# Nanobody variants against a ParE-like toxin domain

The target was a type II bacterial toxin-antitoxin system ParE-like toxin domain-containing protein from the Patescibacteria group.

Target sequence: MSEPENASYQIVTIPVSRQALKKLPLRIRKHLISAMEILKTDPYQTEELQPPWSGFRSLHSKYQNTQYRIVYEVDKTNSRVIIRYAATRENFYRDLRHLHLKPLVKNETSG

Starting nanobody, numbered sequentially along the chain: DVQLVESGGGLVQPGGSLRLSCAASESFIRFNPMAWYRQGPGEQRELVAVISTGGVTYYADSVKGRFTISRDNAKNMVYLLMSNLRPEDTAVYYCNRGRNAPWGQGTQVTVSS

Structure prediction before any mutation:
Amino acid sequence: MSEPENASYQIVTIPVSRQALKKLPLRIRKHLISAMEILKTDPYQTEELQPPWSGFRSLHSKYQNTQYRIVYEVDKTNSRVIIRYAATRENFYRDLRHLHLKPLVKNETSG
Amino acid sequence: DVQLVESGGGLVQPGGSLRLSCAASESFIRFNPMAWYRQGPGEQRELVAVISTGGVTYYADSVKGRFTISRDNAKNMVYLLMSNLRPEDTAVYYCNRGRNAPWGQGTQVTVSS
């Protein structure tokens, strides 16, 4: 049975992003896990990150008065959204610089 | 086959309000994140708002602060409350679980003085 590439995306975490989520208080973790469902509908409507993180996107989500960001890649071929990290807005870029992110998804560049 | 039925559109003056409704056959809405999209004349269909099964919302910048997406899982319904409507909000509005899923007929919203 072929996977339905045009229905919705599967949300996948990796060890780094799972650890980032586990470090968050439970209420915030539940909120962000629920927010990730937004990406199942249309993962391309969010902000794409600036270099050096080209090819990654971020989802912005507010819980109470704190802004959170979730960085991810879209694996269109396998209909997956790969969650790479999550943090507050204030810590986000600092943490990304330490992570040495490399794309897990091979992308065809335009052109 | 899931059938999606949008309703609640109409003609409204700038500054006005409308509430759109989305119904589906079976329990489709209850178990999926749901979105509202719109397509204006000669435009591509664009995302307006999304709501997760747990009630977390996301809005396009153009509607943030004016539109509210909500859901009633017990009734298998999704709503879009539109306030402070502008002429540029004129479009056919669609609900769906994602851009690539089958579309309903939509409901027309026209904002005109």
């Amino acid at each position: 049975m072929s996977e339905p590439e045009n229905a919705s995306y599967q949300i996948v975490t990796i060890p780094v992003s799972r650890q980032a989520l586990k470090k968050l208080p439970l209420r915030i973790r539940k909120h962000l896990i629920s927010a990730m469902e937004i990406l199942k509908t249309d993962p391309y409507q969010t902000e794409e990150l600036q270099p050096p993180w080209s090819g990654f996107r971020s989802l912005h989500s507010k819980y109470q008065n704190t802004q959170y960001r979730i960085v991810y890649e879209v694996d269109k071929t396998n209909s997956r959204v790969i969650i790479r990290y999550a943090a507050t807005r204030e810590n986000f870029y600092r943490d990304l610089r330490h992570l040495h992110l490399k794309p897990l998804v091979k992308n065809e560049t335009s052109g | 086959d899931v059938q999606l039925v949008e309703s609640g559109g109409g003609l409204v003056q700038p500054g006005g309000s409308l509430r759109l409704s989305c119904a589906a056959s079976e329990s489709f809405i209850r178990f999926n994140p749901m979105a509202w999209y719109r397509q204006g004349p000669g435009e591509q269909r664009e995302l307006v708002a999304v709501i997760s099964t747990g009630g977390v919302t996301y809005y396009a910048d153009s509607v943030k602060g004016r539109f509210t997406i909500s859901r009633d899982n017990a009734k298998n319904m999704v709503y879009l409350l539109m306030s402070n409507l502008r002429p540029e909000d004129t479009a056919v509005y669609y609900c769906n679980r994602g851009r690539n899923a089958p579309w309903g007929q939509g409901t027309q919203v026209t904002v005109s003085s």

All structures and shifts in binding were computed, and none was checked by experiment.

## Variant 1

Asn100→Thr was predicted to bind more tightly than the starting design and became the incumbent. In CDR3, Asn100 had only grazed target Asn6 and Ala7, whereas threonine hydrogen-bonded to the Asn6 backbone. Binder Gly54 also gained a backbone hydrogen bond to target Ser34, so the benefit may not have been purely local.

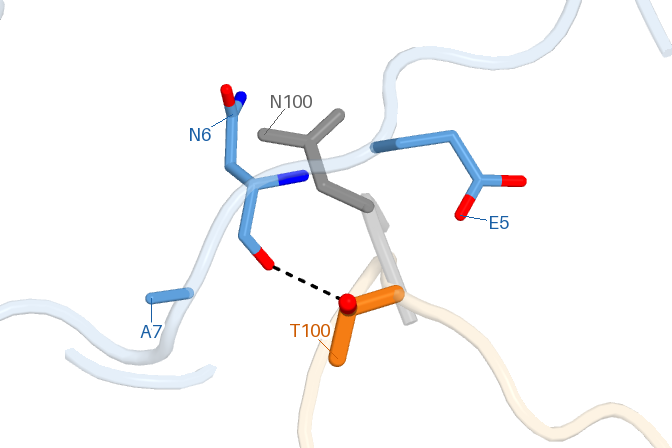
Asn100→Thr beside target Glu5, Asn6 and Ala7, with the old side chain gray, the new one orange and target residues blue. These views use one predicted model apiece and draw its polar contacts as dashes; some don't hold up in repeat predictions, and the text doesn't count them.

## Variant 2

With Pro33→Asn, predicted binding was far weaker, and the incumbent stayed. This CDR1 proline had rested against Glu37, Lys40 and Thr41 on a target helix, and without it the nanobody could not be placed reliably. Proline offers a compact nonpolar surface and restrains the backbone, and asparagine probably replaced neither property.

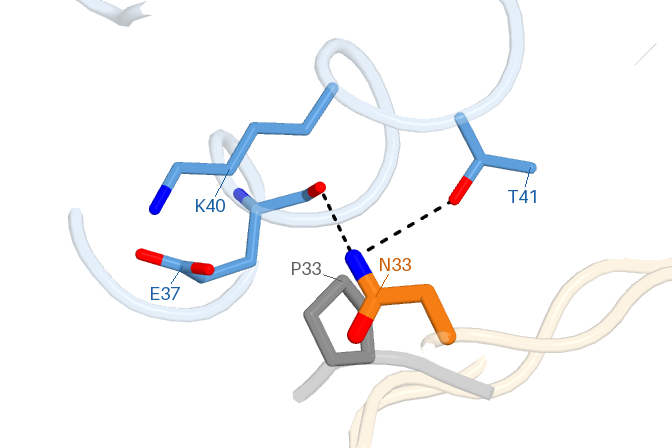
Pro33→Asn near target Glu37, Lys40 and Thr41.

## Variant 3

Tyr58→Trp/Gly98→Ser was predicted to bind more tightly, and both changes were carried forward. In CDR2, Tyr58 had contacted target Ile38 and Leu59 and hydrogen-bonded to the Gln45 backbone. Tryptophan gave up that bond and Leu59, laying its larger ring against Ile38 and Gln45.

Ser98 in CDR3 only brushed the target, while neighbouring binder Arg99 gained packing against target Asp42. Either change could have supplied the gain.

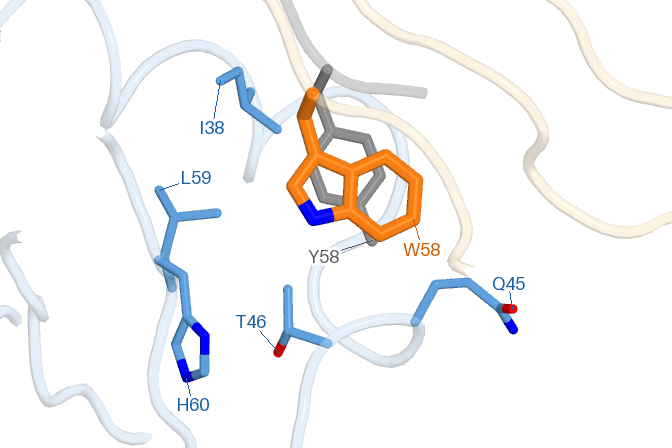
Tyr58→Trp among target Ile38, Gln45 and Leu59.

## Variant 4

Phe31→Tyr/Pro33→Ile/Arg97→Tyr was predicted to bind much more weakly and was dropped. No dependable complex emerged. Binder Phe31 had made no steady contact, and Arg97 had only skimmed target Lys40 and Thr41. Losing Pro33 was the natural suspect after variant 2, though the other changes may have contributed.

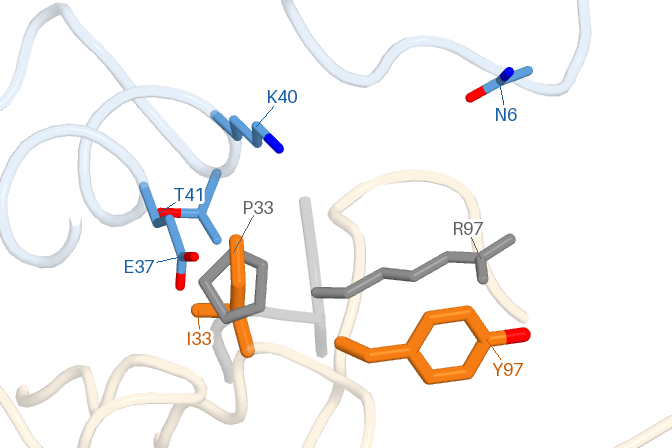
Pro33→Ile and Arg97→Tyr near target Glu37, Lys40 and Thr41.

## Variant 5

Trp58→Met/Ser98→Gln gave far weaker predicted binding and was set aside. Methionine still met target Ile38 and Gln45 and even reached Leu59, while Gln98 remained marginal, like the serine. The contacts did not explain the loss, although a flexible chain may be a poor substitute for a broad, rigid ring.

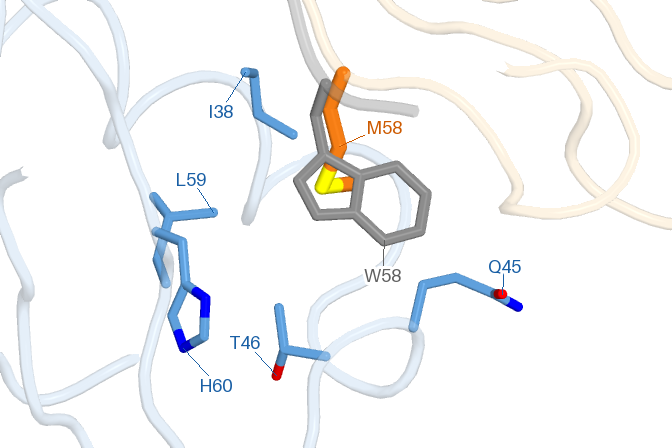
Trp58→Met beside target Ile38, Gln45 and Leu59.

## Variant 6

For Gly54→Leu/Trp58→Leu/Thr100→Asn, the prediction was much weaker binding, so the incumbent held. In CDR2, Leu54 traded glycine's backbone hydrogen bond to target Ser34 for packing, and Leu58 kept target Ile38 but lost Gln45. Asn100 made only glancing contacts, as Thr100 also did by this stage.

Binder Arg97 gained a backbone hydrogen bond to target Thr41, but binder Pro33, Ala35 and Tyr37 lost their packing or hydrogen bond there. That disruption may have mattered, but it could not be assigned to one change.

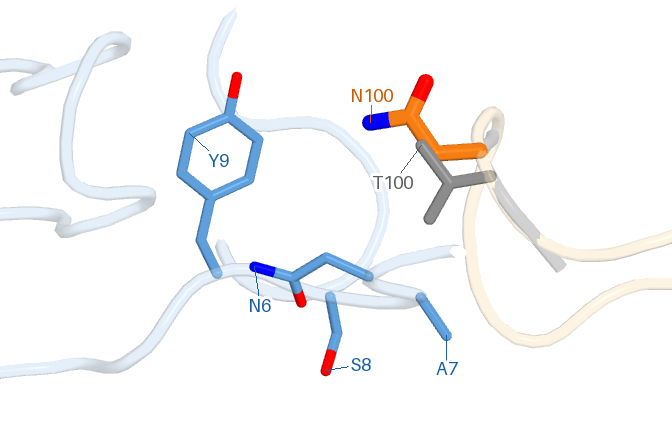
Thr100→Asn near target Asn6, Ala7 and Ser8.

## Variant 7

Asn32→Arg was predicted to bind more weakly and was not kept. Neither side chain at this CDR1 position touched the target steadily, so any explanation was indirect, perhaps an effect on the loop next to binder Pro33.

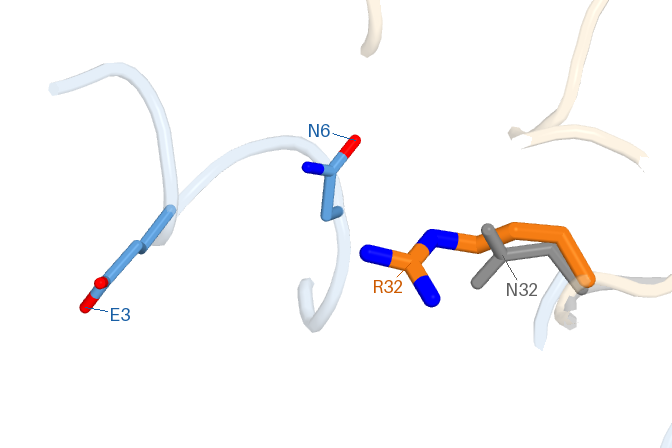
Asn32→Arg with target Glu3 and Asn6.

## Variant 8

Val56→Ala was rejected, with far weaker binding predicted. The CDR2 valine had covered His31, Ser34 and Ala35 on the target helix, while alanine reached only Ala35. Removing two methyl groups apparently left too little side chain to cover this patch.

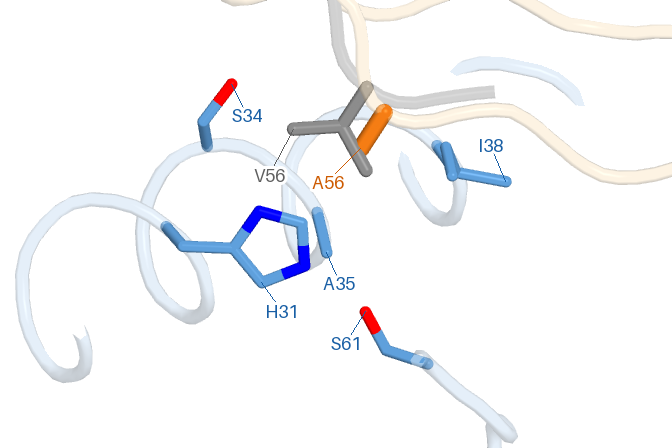
Val56→Ala facing target His31, Ser34 and Ala35.

## Variant 9

Ser52→Glu/Thr100→Val was predicted to bind far more weakly, yielded no trustworthy pose and was discarded. Ser52 in CDR2 had hydrogen-bonded to target Ser34 while lying against Glu37, so glutamate plausibly brought both crowding and charge repulsion. Val100 removed a hydroxyl at a lightly engaged position, and its share was unknown.

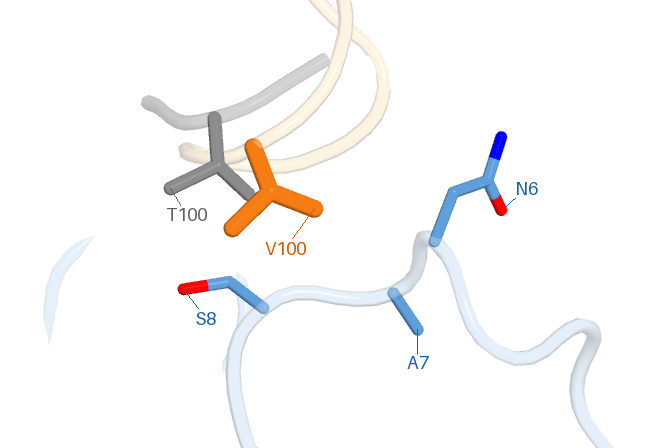
Thr100→Val near target Asn6, Ala7 and Ser8, overlaid on the incumbent's pose.

## Variant 10

Pro33→Tyr/Arg99→Lys left the incumbent in place, as predicted binding was much weaker. The binding mode became uncertain. Besides losing the proline, the binder lost the CDR3 arginine that formed a salt bridge with target Asp42. Lysine keeps the charge but lacks arginine's flat guanidinium group. Whether it could have served alone was not tested.

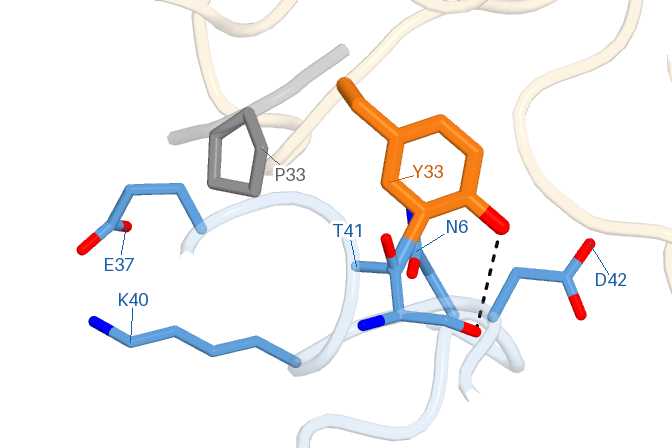
Pro33→Tyr near target Glu37, Lys40 and Thr41.

## Variant 11

Pro33→Leu/Val50→Leu was predicted to bind far more weakly and went no further. No convincing arrangement was found. Val50 in CDR2 had sat against target Ile38 and Thr41, and Pro33 had also touched Thr41. Longer side chains may have crowded the helix, though losing proline could have been enough.

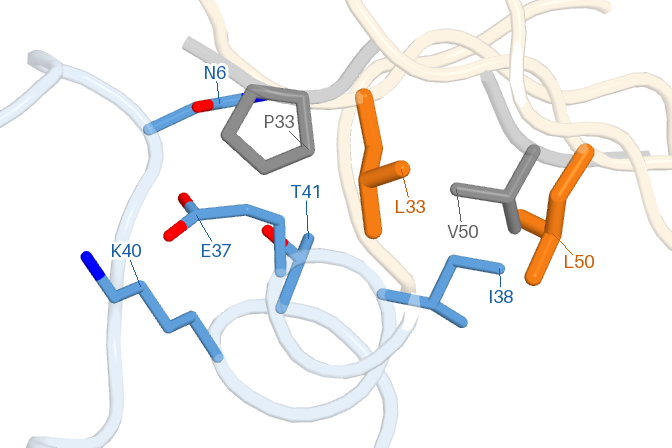
Pro33→Leu and Val50→Leu around target Glu37, Ile38 and Thr41.

## Variant 12

With Ser52→Arg/Val56→Ile/Arg99→Thr, much weaker binding was predicted, and the incumbent remained. The complex could not be modelled with confidence. Two CDR2 residues beside target Ser34 had grown, and threonine could not replace the salt bridge to target Asp42. Although arginine might seem to complement target Glu37, position 52 may have lacked room for it.

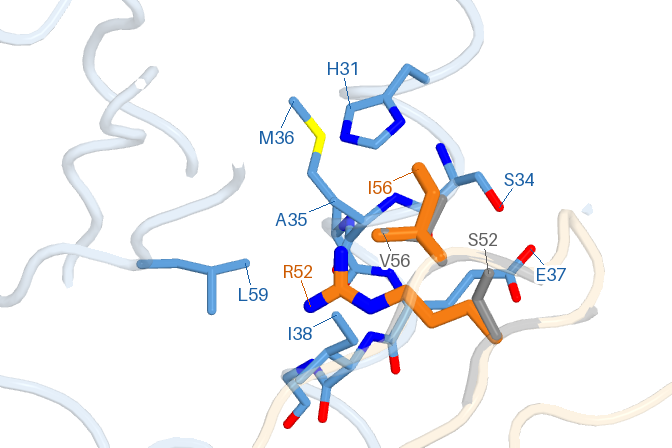
Val56→Ile and Ser52→Arg near target His31, Ser34 and Glu37, overlaid on the incumbent's pose.

## Variant 13

Phe31→Tyr/Ser98→Arg/Arg99→Leu was predicted to bind far more weakly and was passed over. Its placement on the target was unresolved. Leucine removed the charge that paired with target Asp42, and an arginine one position earlier evidently did not rescue the combination, perhaps because it lay near target Lys40.

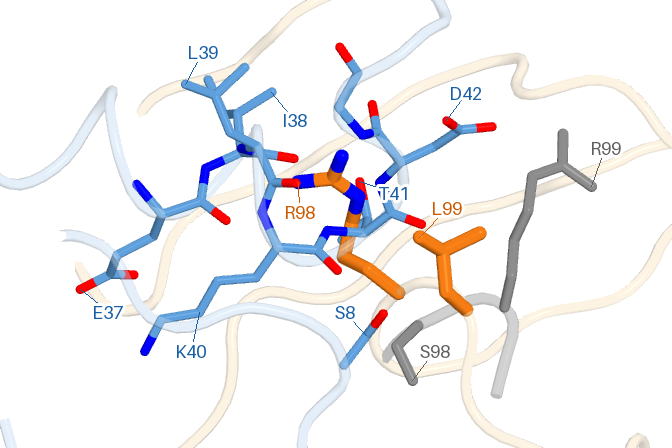
Arg99→Leu and Ser98→Arg near target Ser8, Lys40 and Asp42, overlaid on the incumbent's pose.

## Variant 14

Thr100→Arg was predicted to bind about as tightly as the incumbent, which was retained. Threonine had lightly touched target Asn6 and Ser8, and arginine lightly touched Glu5 and Ala7, with no salt bridge. This position seemed open enough to accept a long side chain without profiting from it.

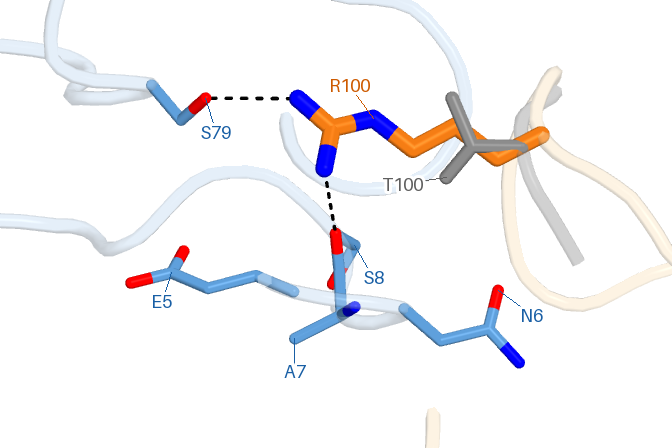
Thr100→Arg beside target Glu5, Asn6, Ala7 and Ser8.

## Variant 15

Val50→Phe/Trp58→Leu/Arg97→His gave much weaker predicted binding and was not adopted. Phe50 met target Glu37 and Ile38 but no longer Thr41, Leu58 lost target Gln45, and His97 hardly touched Thr41.

The nanobody shifted. Binder Pro33 and Ala35 came off target Thr41, and framework Tyr37 moved its hydrogen bond from the Thr41 backbone to Asp42. The bulky phenylalanine may have forced this, although it was not tested alone.

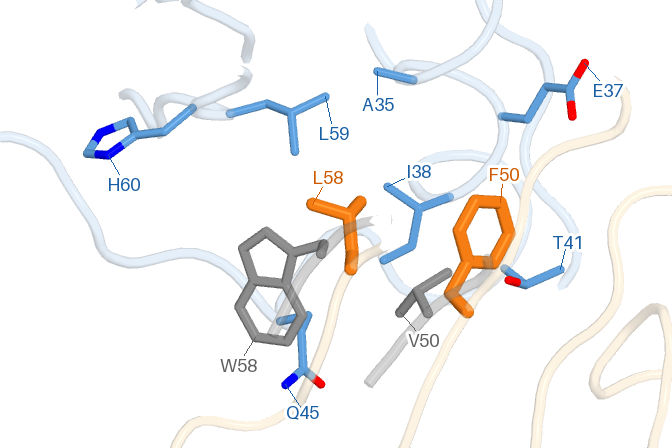
Trp58→Leu and Val50→Phe near target Glu37, Ile38, Thr41 and Gln45.

## Variant 16

Phe31→Thr/Gly54→Leu/Ser98→Asp was predicted to bind more tightly and became the incumbent. Asp98 turned a faint contact with target Ser8 into a hydrogen bond, a role that suits a short carboxylate. Leu54 leaned against target Ser34 in place of glycine's backbone bond, and binder Ser52 gained packing on that serine as Val56 lost it. Thr31, like the phenylalanine, had no steady partner.

The credit could not be divided, but the result suggested that Leu54 had not by itself caused the loss in variant 6.

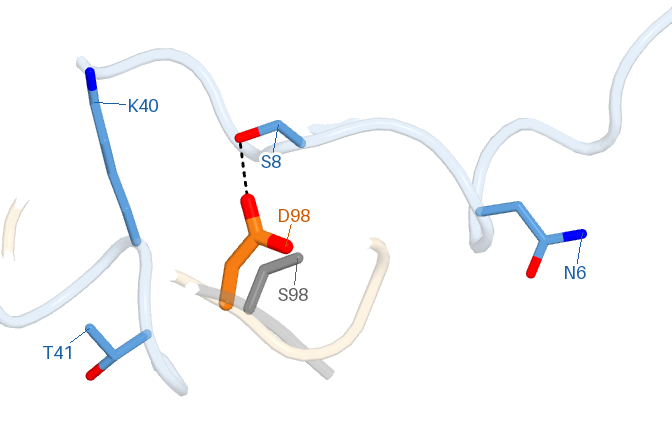
Ser98→Asp near target Asn6, Ser8, Lys40 and Thr41.

## Variant 17

Ala35→Val/Val50→Pro/Asp98→Glu was predicted to bind far more weakly and was left behind. Val35 in CDR1 still touched target Thr41, and Glu98 still bonded to target Ser8. However, Pro50 kept only target Ile38, binder Pro33 lost its packing on Thr41, and Tyr37 lost its hydrogen bond there. Binder Arg99 also lost packing against target Asp42. A bulkier residue 35 or a backbone distorted by proline could have disturbed the fit.

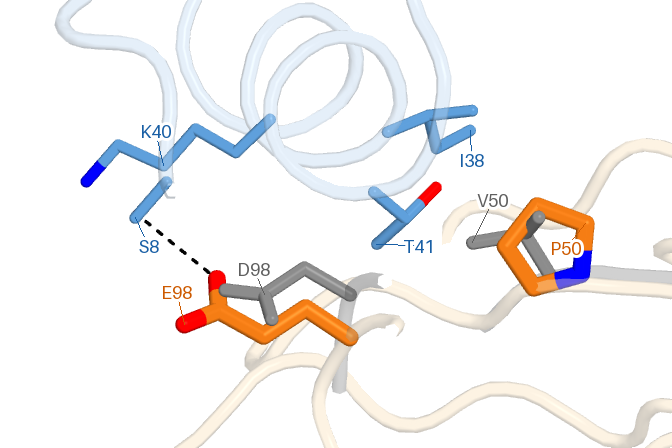
Asp98→Glu and Val50→Pro with target Ser8, Ile38 and Thr41.

## Variant 18

For Arg97→Ser, predicted binding was far weaker, and the incumbent stood. The arginine had only skimmed target Lys40 and Thr41, and serine made no steady contact. Yet binder Pro33 and Ala35 lost their packing on Thr41, and Tyr37 lost its bond to that backbone, while Val56 regained target Ser34. Arg97 therefore seemed to support the binding surface indirectly.

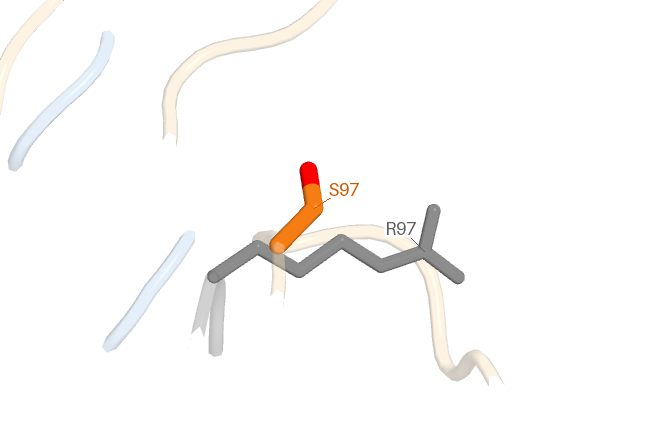
Arg97→Ser, with no target residue near enough to be drawn.

## Variant 19

Val56→Thr/Asp98→Glu/Arg99→Phe was predicted to bind much more weakly and was not retained. No reliable pose remained. Threonine put a hydroxyl where valine had packed against target His31 and Ala35, and phenylalanine could not form a salt bridge with target Asp42. Glu98 had still reached target Ser8 in variant 17, making it the less likely cause.

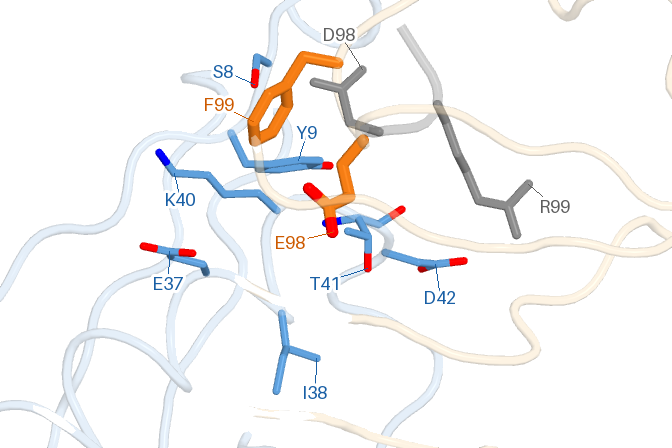
Arg99→Phe and Asp98→Glu near target Ser8, Thr41 and Asp42, overlaid on the incumbent's pose.

## The resulting design

Variant 16 was the best overall, with a confidently modelled interface and much tighter predicted binding than the start. It carried Phe31→Thr/Gly54→Leu/Tyr58→Trp/Gly98→Asp/Asn100→Thr.

Final sequence: DVQLVESGGGLVQPGGSLRLSCAASESFIRTNPMAWYRQGPGEQRELVAVISTLGVTWYADSVKGRFTISRDNAKNMVYLLMSNLRPEDTAVYYCNRDRTAPWGQGTQVTVSS

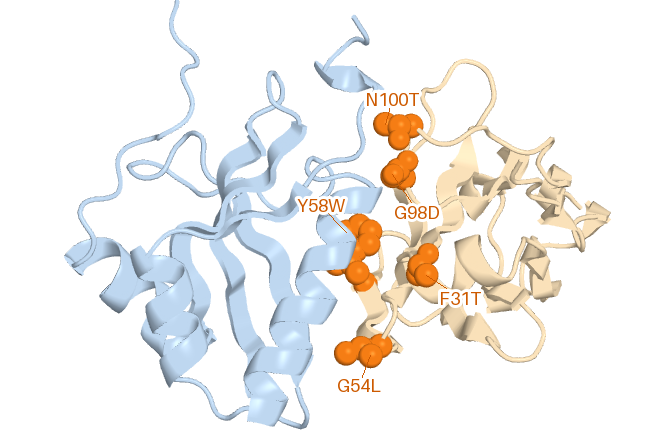
The final complex, with the target pale blue, the binder pale orange and side chains differing from the start as orange spheres.

## What the predictions favored

The predictions favored a close fit to the target helix running from His31 to Thr41. Target Thr41 was cradled by compact binder residues, Pro33, Ala35 and Val50, while Tyr37 hydrogen-bonded to its backbone and Arg97 apparently supported the arrangement.

Along the helix, the favored binder had small hydroxyl residues at 52 and 53, bonding to target Ser34 and Glu37 respectively. It had nonpolar Leu54 against target Ser34, Val56 over His31 and Ala35, and a large aromatic at 58 over Ile38 and Gln45. Beyond the helix, framework Leu47 touched target Asp42 and Gln45, Arg99 paired with Asp42, and Asp98 bonded to Ser8. Binder position 100 did better with threonine than asparagine and also tolerated arginine.

The clearest things to avoid, each shown by a single change, were asparagine at binder position 33, alanine at 56, serine at 97 and, less severely, arginine at 32. The predictions also disfavored larger residues at 50 or 52, nonaromatic residues at 58 and any replacement tried for Arg99, though that evidence came only from combined changes.